The target is the metal binding and dimerisation domain-containing protein of the iron dependent repressor family from an Acidobacteriota bacterium, possibly a single domain of it: MSDLRLVQIQNGEVQLTPMGSQRARDVVRRHRLAERLFKDTFSIDDSEAHTQACKFEHIISPELDQRICTFLGHPKTCPHGNPIPPGECCDGKPKG

The starting design is an 86-residue minibinder: SAWRALARRLDLVPIVEESEIDGRPSRVVLIAGWVPSRGRPRLIAILATRDLDSGEVRIVAERGYDLLSPEERRIVEEKARELLAQ

Predicted starting complex, target first:
């Protein structure tokens, strides 16, 4: 059973679940891959790339994020210099 | 806006959803980031919730809050409250 909840209450406090941590990392990865794609492939400026990535990140599936990452050559950083969380396709051996 | 500048610089990503917390329907906002730190990148996660029945709001600094300045924390918290109100 897959539980995609971001949060739970434990001992009266709201906490991020372990799956919620993974979801946060995944959505940041998809956002930053989308920025890389939009800027590198379609020459969209940084501000517009960020805006469009905010919309695009919600529809990117795990399979699609790996295919985009591979297409781009497993980039390490987004156009703003922030690190892209690695995915399974990158498993410690990117050539870049 | 100050939020737009910060979010673009740190590539912060808001996640908004409705969920149940302790059996009560709630709106949940997570502002997430993945930023450089000594050693290796660290997750930023700021949680905010609003109980949809009572309207009670909670803001919880979960992870990476120490990587934000006091002003950056204020900007993120204000954005989280804005997203909860929608």
């Amino acid at each position: 059973m897959s539980d995609l909840r971001l949060v739970q209450i434990q001992n009266g406090e709201v906490q991020l679940t372990p799956m919620g941590s993974q979801r946060a990392r995944d959505v940041v990865r998809r956002h930053r891959l989308a920025e890389r794609l939009f800027k590198d492939t379609f020459s969209i400026d940084d501000s517009e790339a960020h805006t469009q990535a905010c919309k695009f990140e919600h529809i990117i599936s795990p399979e699609l994020d790996q295919r985009i990452c591979t297409f781009l050559g497993h980039p390490k950083t987004c156009p703003h210099g922030n690190p892209i969380p690695p995915g399974e396709c990158c498993d410690g051996k990117p050539k870049g | 806006s100050a939020w737009r500048a910060l979010a673009r610089r740190l590539d912060l990503v808001p996640i908004v959803e409705e969920s149940e917390i302790d059996g009560r329907p709630s709106r949940v906002v997570l502002i997430a980031g993945w930023v450089p730190s000594r050693g290796r990148p660290r997750l930023i996660a700021i949680l905010a919730t609003r109980d949809l029945d009572s309207g009670e709001v909670r803001i919880v600094a979960e992870r990476g809050y120490d990587l934000l300045s006091p002003e950056e924390r204020r900007i993120v918290e204000e954005k989280a409250r804005e997203l909860l109100a929608q």

The site centers on a target helix bearing A24, V27, V28 and R32, which the binder's sheet covers. To one side lie target L6, V7, I9 and L16. To the other, target H50 and the loop from H80 to P85 meet the binder's first helix and second strand. Because the structures are modeled, every effect on binding is a prediction rather than a measurement. Each round mutates the parent, the best binder so far.

## Round 1: positions 41, 43 and 47

P41->E, L43->K and L47->M are made together. P41 rests on target P83, L43 grazes the central helix, and L47 lies against target V7, Q15 and L16. The variant is predicted to bind far worse and is dropped. It has no reliable docking position, perhaps because two new charges approach largely nonpolar contacts, though no mutation is tested alone.

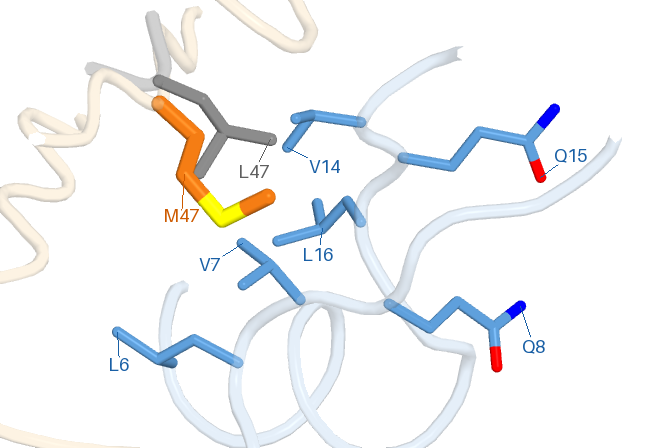
L47->M overlaid on the parent's pose, with the old side chain gray, the new one orange, and target residues including V7, Q15 and L16 blue. Each close-up shows one of several predicted models, with close polar atoms joined by dashes; a bond that most other predictions lack is treated as absent in the text.

## Round 2: position 35

V35->A shortens a second-strand residue that only brushes target P83. Computed binding goes up sharply, and this design becomes the parent. Alanine touches P83 just as lightly, so its contacts do not explain the gain. Removing the branched side chain may let the neighboring residues settle better.

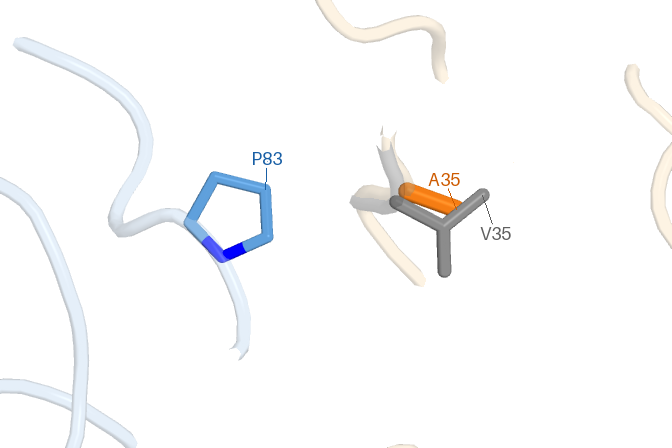
V35->A beside target P83.

## Round 3: position 62

E62->A removes a fourth-strand glutamate that lies against target Q15 and L16 and hydrogen bonds to the L16 backbone. The mutation is predicted to be severely damaging and is not kept. The complex can no longer be modeled with confidence, suggesting that glutamate helps position this edge of the sheet.

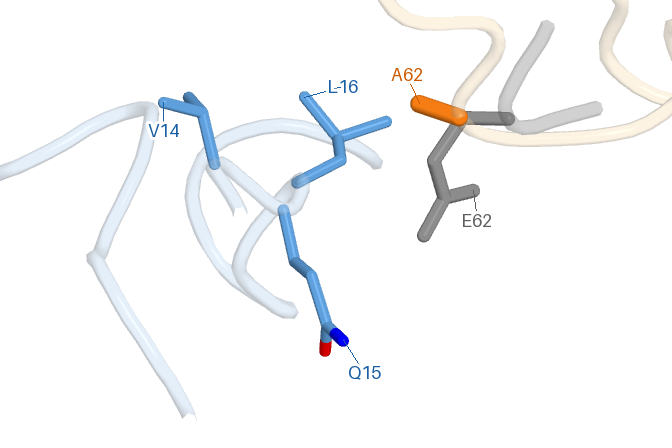
E62->A with target V14, Q15 and L16.

## Round 4: positions 7, 22 and 28

A7->T, D22->G and V28->I alter residues that respectively skim target H50, touch target I9 and rest on target V7. The set is predicted to be tolerated, without gain, so the parent stays. Isoleucine still reaches V7 and threonine remains marginal, while glycine nearly loses I9. Binder R8 also leaves target H50, and binder D11 loses its hydrogen bond to target N82, apparently at little net cost.

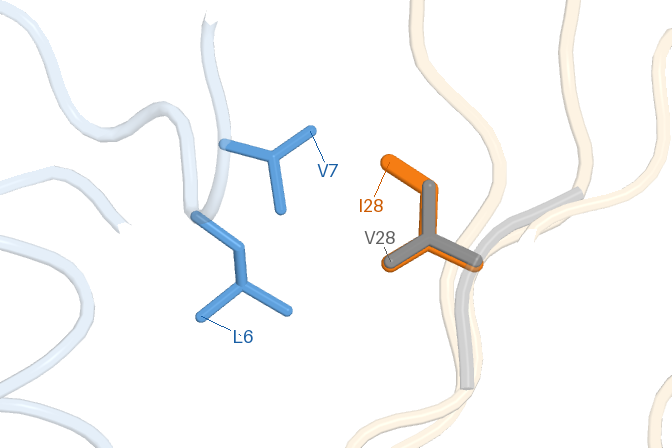
V28->I with target L6 and V7.

## Round 5: positions 21 and 43

I21->V and L43->V trim two strand residues, the first touching target V7 and I9, the second target S21 and A24. Computed binding goes down steeply, and the pair is discarded. No dependable pose emerges. Valine may be too short to fill one or both spaces.

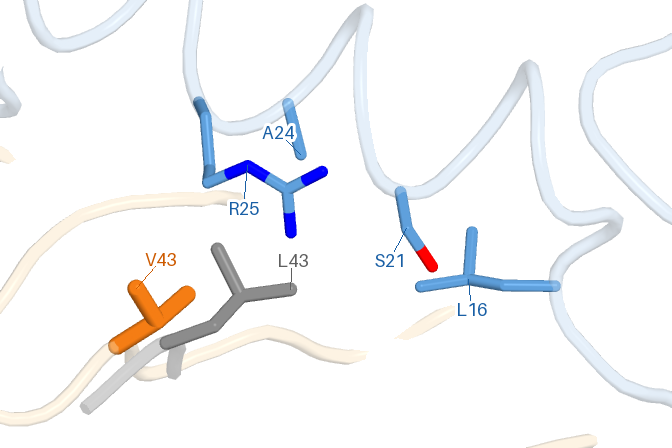
L43->V overlaid on the parent's pose, near target L16, S21, A24 and R25.

## Round 6: positions 11, 32 and 63

This round combines D11->G, A32->P and R63->D. Loop residue D11 makes a salt bridge and a backbone hydrogen bond with target R32, and also bonds to target N82. A32 sits on target A24, and R63 hydrogen bonds to target S21. The combination is computed to be highly unfavorable and is rejected. Glycine keeps only faint contact and aspartate none that persists, while proline touches target A24 and V28. Proline lacks an amide hydrogen and may distort the strand, but its share is unknown.

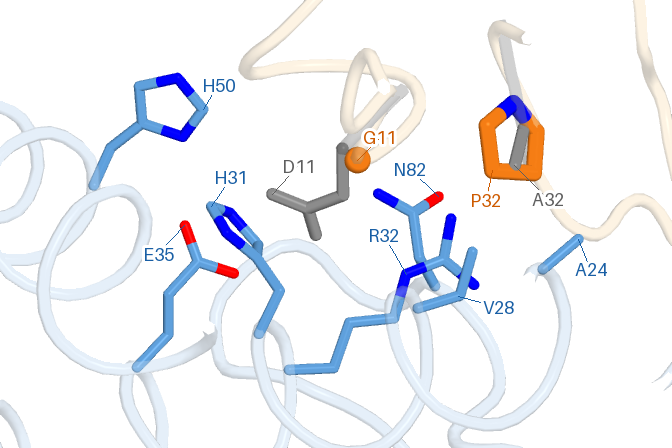
D11->G and A32->P among target A24, V28, R32 and N82.

## Round 7: position 11

D11->L replaces the same aspartate, which besides its polar bonds touches target H31 and lies near the like charge of target E35. Leucine is predicted to impair binding greatly, leaving the parent in place. The binder finds no convincing placement. A bulky hydrophobic group probably suits neither these polar surroundings nor the shape of the loop.

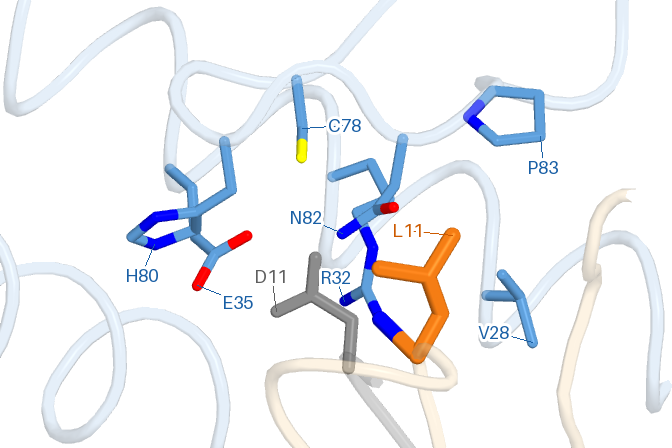
D11->L near target R32, E35, H80 and N82.

## Round 8: positions 22 and 34

D22->R accompanies W34->E. D22 touches target I9, while W34 covers target R25, P83 and P85 and bonds through its backbone to target R32. The variant is predicted to bind worse and is set aside. Arginine still touches I9. Glutamate keeps the backbone bond and both prolines but loses R25, while binder D11 loses its salt bridge and binder L43 its helix contacts. The proline-rich surface plausibly prefers a ring to a carboxylate.

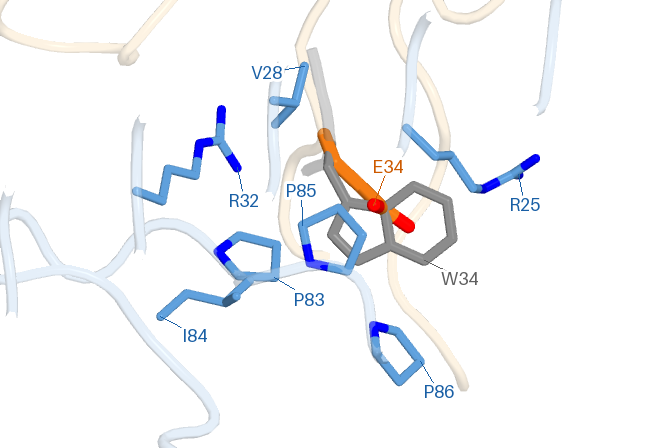
W34->E with target R25, R32, P83 and P85.

## Round 9: position 22

D22->F places an aromatic ring at the loop position touching target I9. Computed binding is essentially unchanged, and the parent is retained. Phenylalanine keeps that contact, and binder E17 gains a hydrogen bond to the backbone of target L6. The position seems permissive, pointing to W34->E as the likelier liability in round 8.

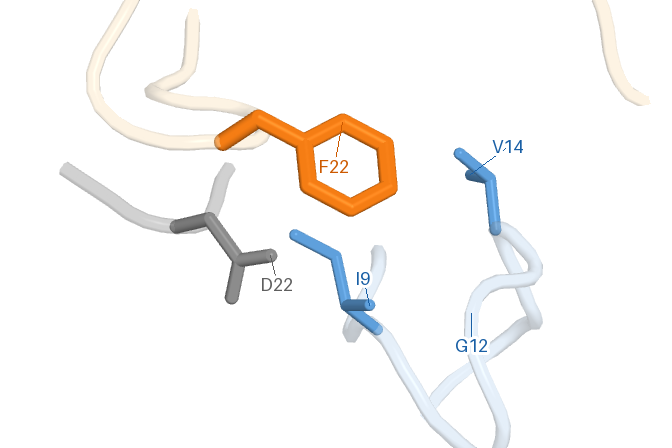
D22->F beside target I9, G12 and V14.

## Round 10: positions 8 and 34

R8->E is paired with W34->Y. R8, in the first helix, bonds to target S47 and touches target H50, and W34 spans target R25, P83 and P85. The pair is predicted to improve binding, and both are carried forward. Glutamate bonds to the side chain and backbone of S47 and contacts target H50 and H80, while binder R4 gains a bond to target T51. Tyrosine exchanges R25 for target I84 and keeps the backbone bond to target R32. Either the richer polar network or the ring's fit could be responsible.

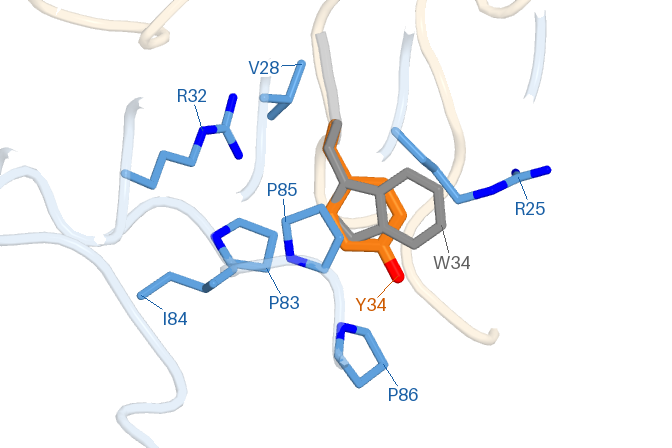
W34->Y with target R25, R32 and P83 through P86.

## Round 11: position 60

V60->S changes a fourth-strand residue at the fringe of target V14. It is predicted to be tolerated but brings no advantage and is not adopted. Serine is equally peripheral, which probably explains why its polarity matters little.

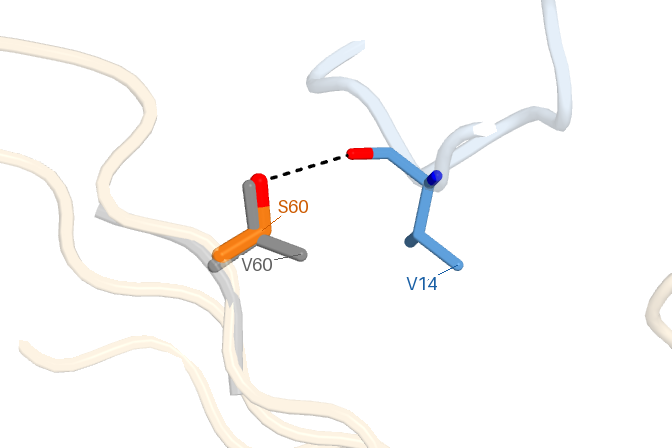
V60->S near target V14.

## Round 12: positions 11 and 60

D11->G now joins V60->S. In this parent D11 touches target H31, R32 and H80 and bonds to target N82, but forms no salt bridge, and V60 grazes target V14. Computed binding holds about level, so the parent stands. Glycine keeps only the backbone bond to R32, and binder E8 loses a bond to target S47. The aspartate side chain thus looks dispensable here, which shifts suspicion in round 6 toward the other mutations, although the parent differed.

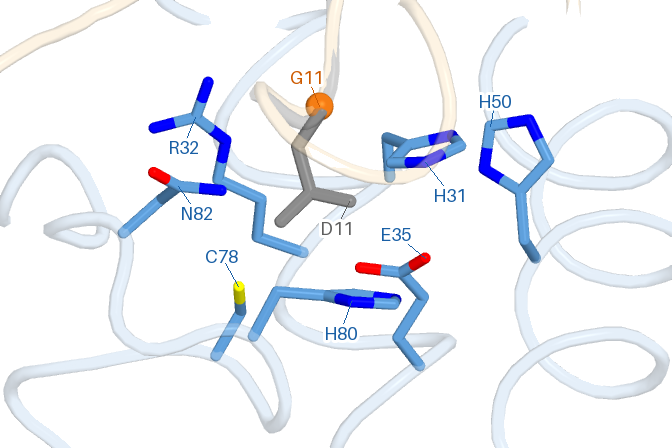
D11->G with target H31, R32, H80 and N82.

## Round 13: positions 28, 32 and 63

V28->Y, A32->M and R63->L replace residues that respectively rest on target V7, sit on target A24 and bond to target S21. Together they are predicted to be very damaging, and none is kept. The binding pose becomes uncertain. Larger side chains at 28 or 32 could prop the sheet away from the target.

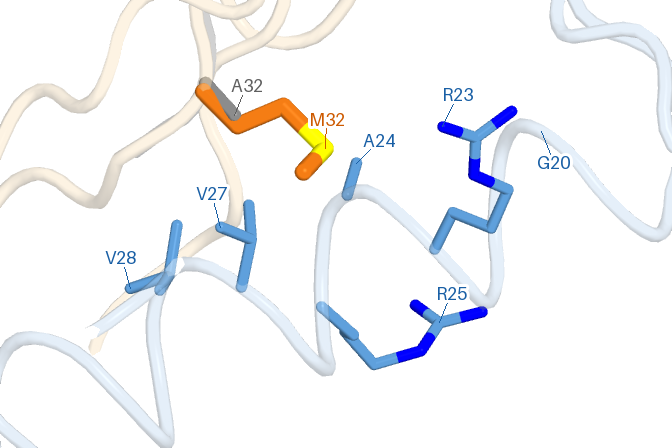
A32->M overlaid on the parent's pose, facing target A24, V27 and V28.

## Round 14: position 13

V13->A shrinks a first-strand residue touching target V27, V28, H31 and E57. The variant is predicted to bind about as well as the parent, which keeps its valine. Alanine reaches only V27, and binder E8 and L47 lose packing against target H80 and V14, respectively. The contacts do not explain why these losses cost so little.

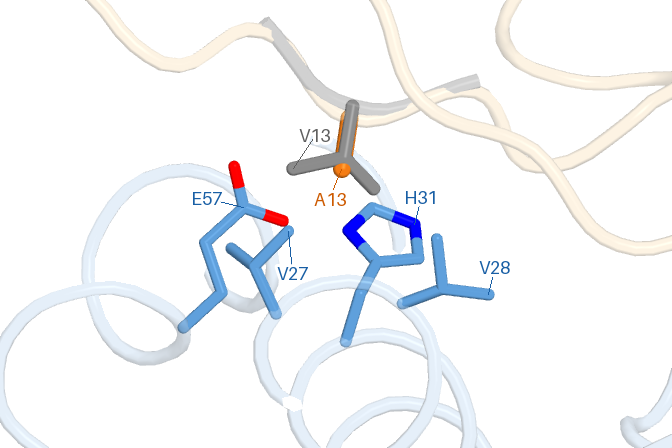
V13->A with target V27, V28, H31 and E57.

## Round 15: positions 11, 40 and 61

D11->G is tried with R40->A and A61->I. D11 lies among target H31, R32, E35, H80 and N82, whereas R40 and A61 have no lasting target contact. The set is computed to be favorable and becomes the parent. Glycine keeps the backbone bond to R32, and the other two remain off the interface. Binder V28, R58 and R63 gain packing against target L6, V14 and L16, respectively, as binder E62 and R63 give up their hydrogen bonds. Since D11->G with V60->S was neutral, an indirect adjustment of the sheet through position 40 or 61 is plausible.

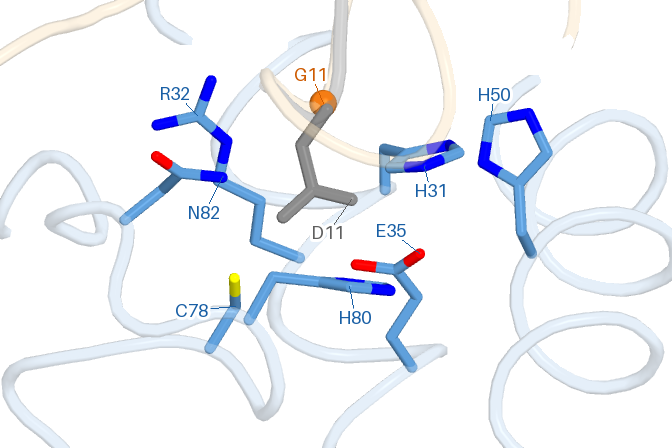
D11->G among target H31, R32, E35 and N82.

## Round 16: positions 34 and 35

Y34->F and A35->P change adjacent residues. Y34 lies across target P83, I84 and P85, and A35 just reaches P83. Computed binding goes down markedly, and both are dropped. Phenylalanine shifts toward target R25 and V28, keeping P85, while proline stays peripheral. The binder's first helix loses contacts with target S47, H50 and N82. The missing hydroxyl or a backbone constrained by proline could underlie the shift.

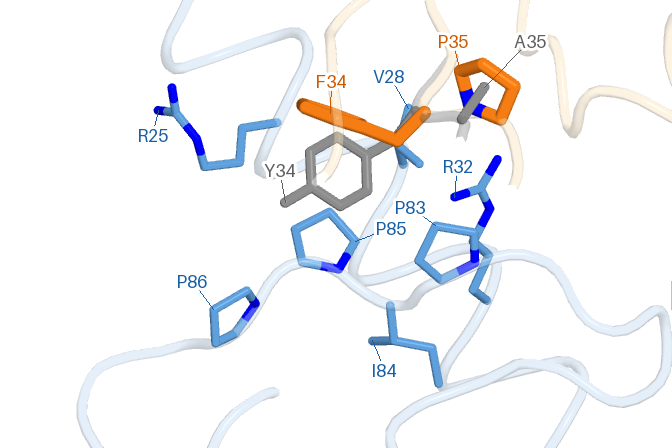
Y34->F and A35->P with target R25, V28, P83 and P85.

## Round 17: positions 4 and 35

R4->M comes with A35->Y. R4 hydrogen bonds to target S47 and T51, and A35 skims target P83. The variant is predicted to bind much worse and is discarded. Methionine cannot replace those bonds, tyrosine makes only glancing contacts, and binder L30 and A32 leave target A24. Lost polar anchoring and added bulk may both contribute.

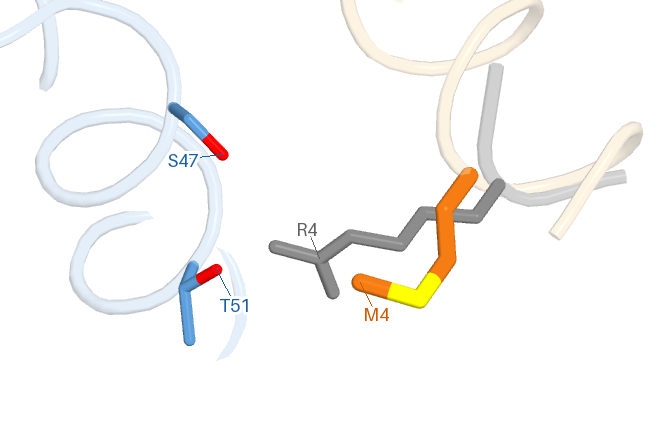
R4->M beside target S47 and T51.

## Round 18: positions 4, 9 and 63

R4->T, R9->N and R63->F replace three arginines. R4 bonds to target S47 and T51, R9 uses its backbone to bond to target N82, and R63 rests on target L16. The set is predicted to impair binding and is not kept. Asparagine and phenylalanine preserve their predecessors' contacts, but threonine loses hold of the target, and the sheet's contacts rearrange. Loss of the long hydrogen bond donor at position 4 would fit both this round and the previous one, though neither isolates it.

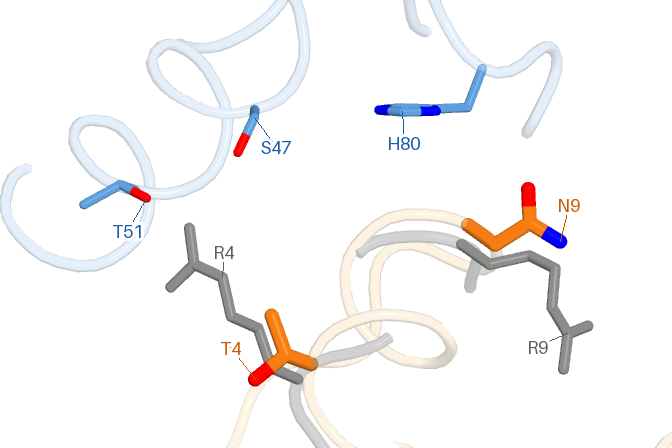
R9->N and R4->T with target S47, T51 and H80.

## What the predictions favor

The best design comes from round 15 and is predicted to bind far better than the start, with a confidently modeled interface. It carries R8->E, D11->G, W34->Y, V35->A, R40->A and A61->I.

Its sequence is: SAWRALAERLGLVPIVEESEIDGRPSRVVLIAGYAPSRGAPRLIAILATRDLDSGEVRIVIERGYDLLSPEERRIVEEKARELLAQ

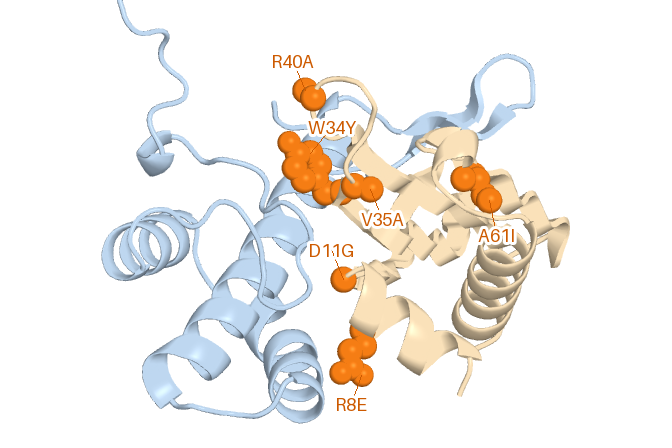
The final complex, with the target pale blue, the binder pale orange and side chains that differ from the start as orange spheres.

The predictions favor a closely fitted, mostly aliphatic sheet. Binder I15, I21, V28, L30 and L47 cover the patch around target L6, V7, I9 and L16, while binder A32 and L43 meet target A24. Beside the target's proline-rich loop, they favor tyrosine or tryptophan at binder position 34 followed by a small residue, and V35->A is the only gain traced to a single mutation.

At the edges, the favored residues are polar: binder R4 and E8 toward target S47, H50 and T51, and binder E62 beside target Q15. Binder positions 9 to 11 offer backbone hydrogen bonds to target N82 and R32, with aspartate or glycine acceptable at 11. Positions 22 and 60 tolerate change, and 13 accepts alanine.

The predictions disfavor leucine at binder position 11 and alanine at 62. With less certainty, because the mutations came in groups, they also disfavor proline or bulk at 32 and 35, glutamate at 34, a charged or shorter residue at 43, and removal of the arginine at 4.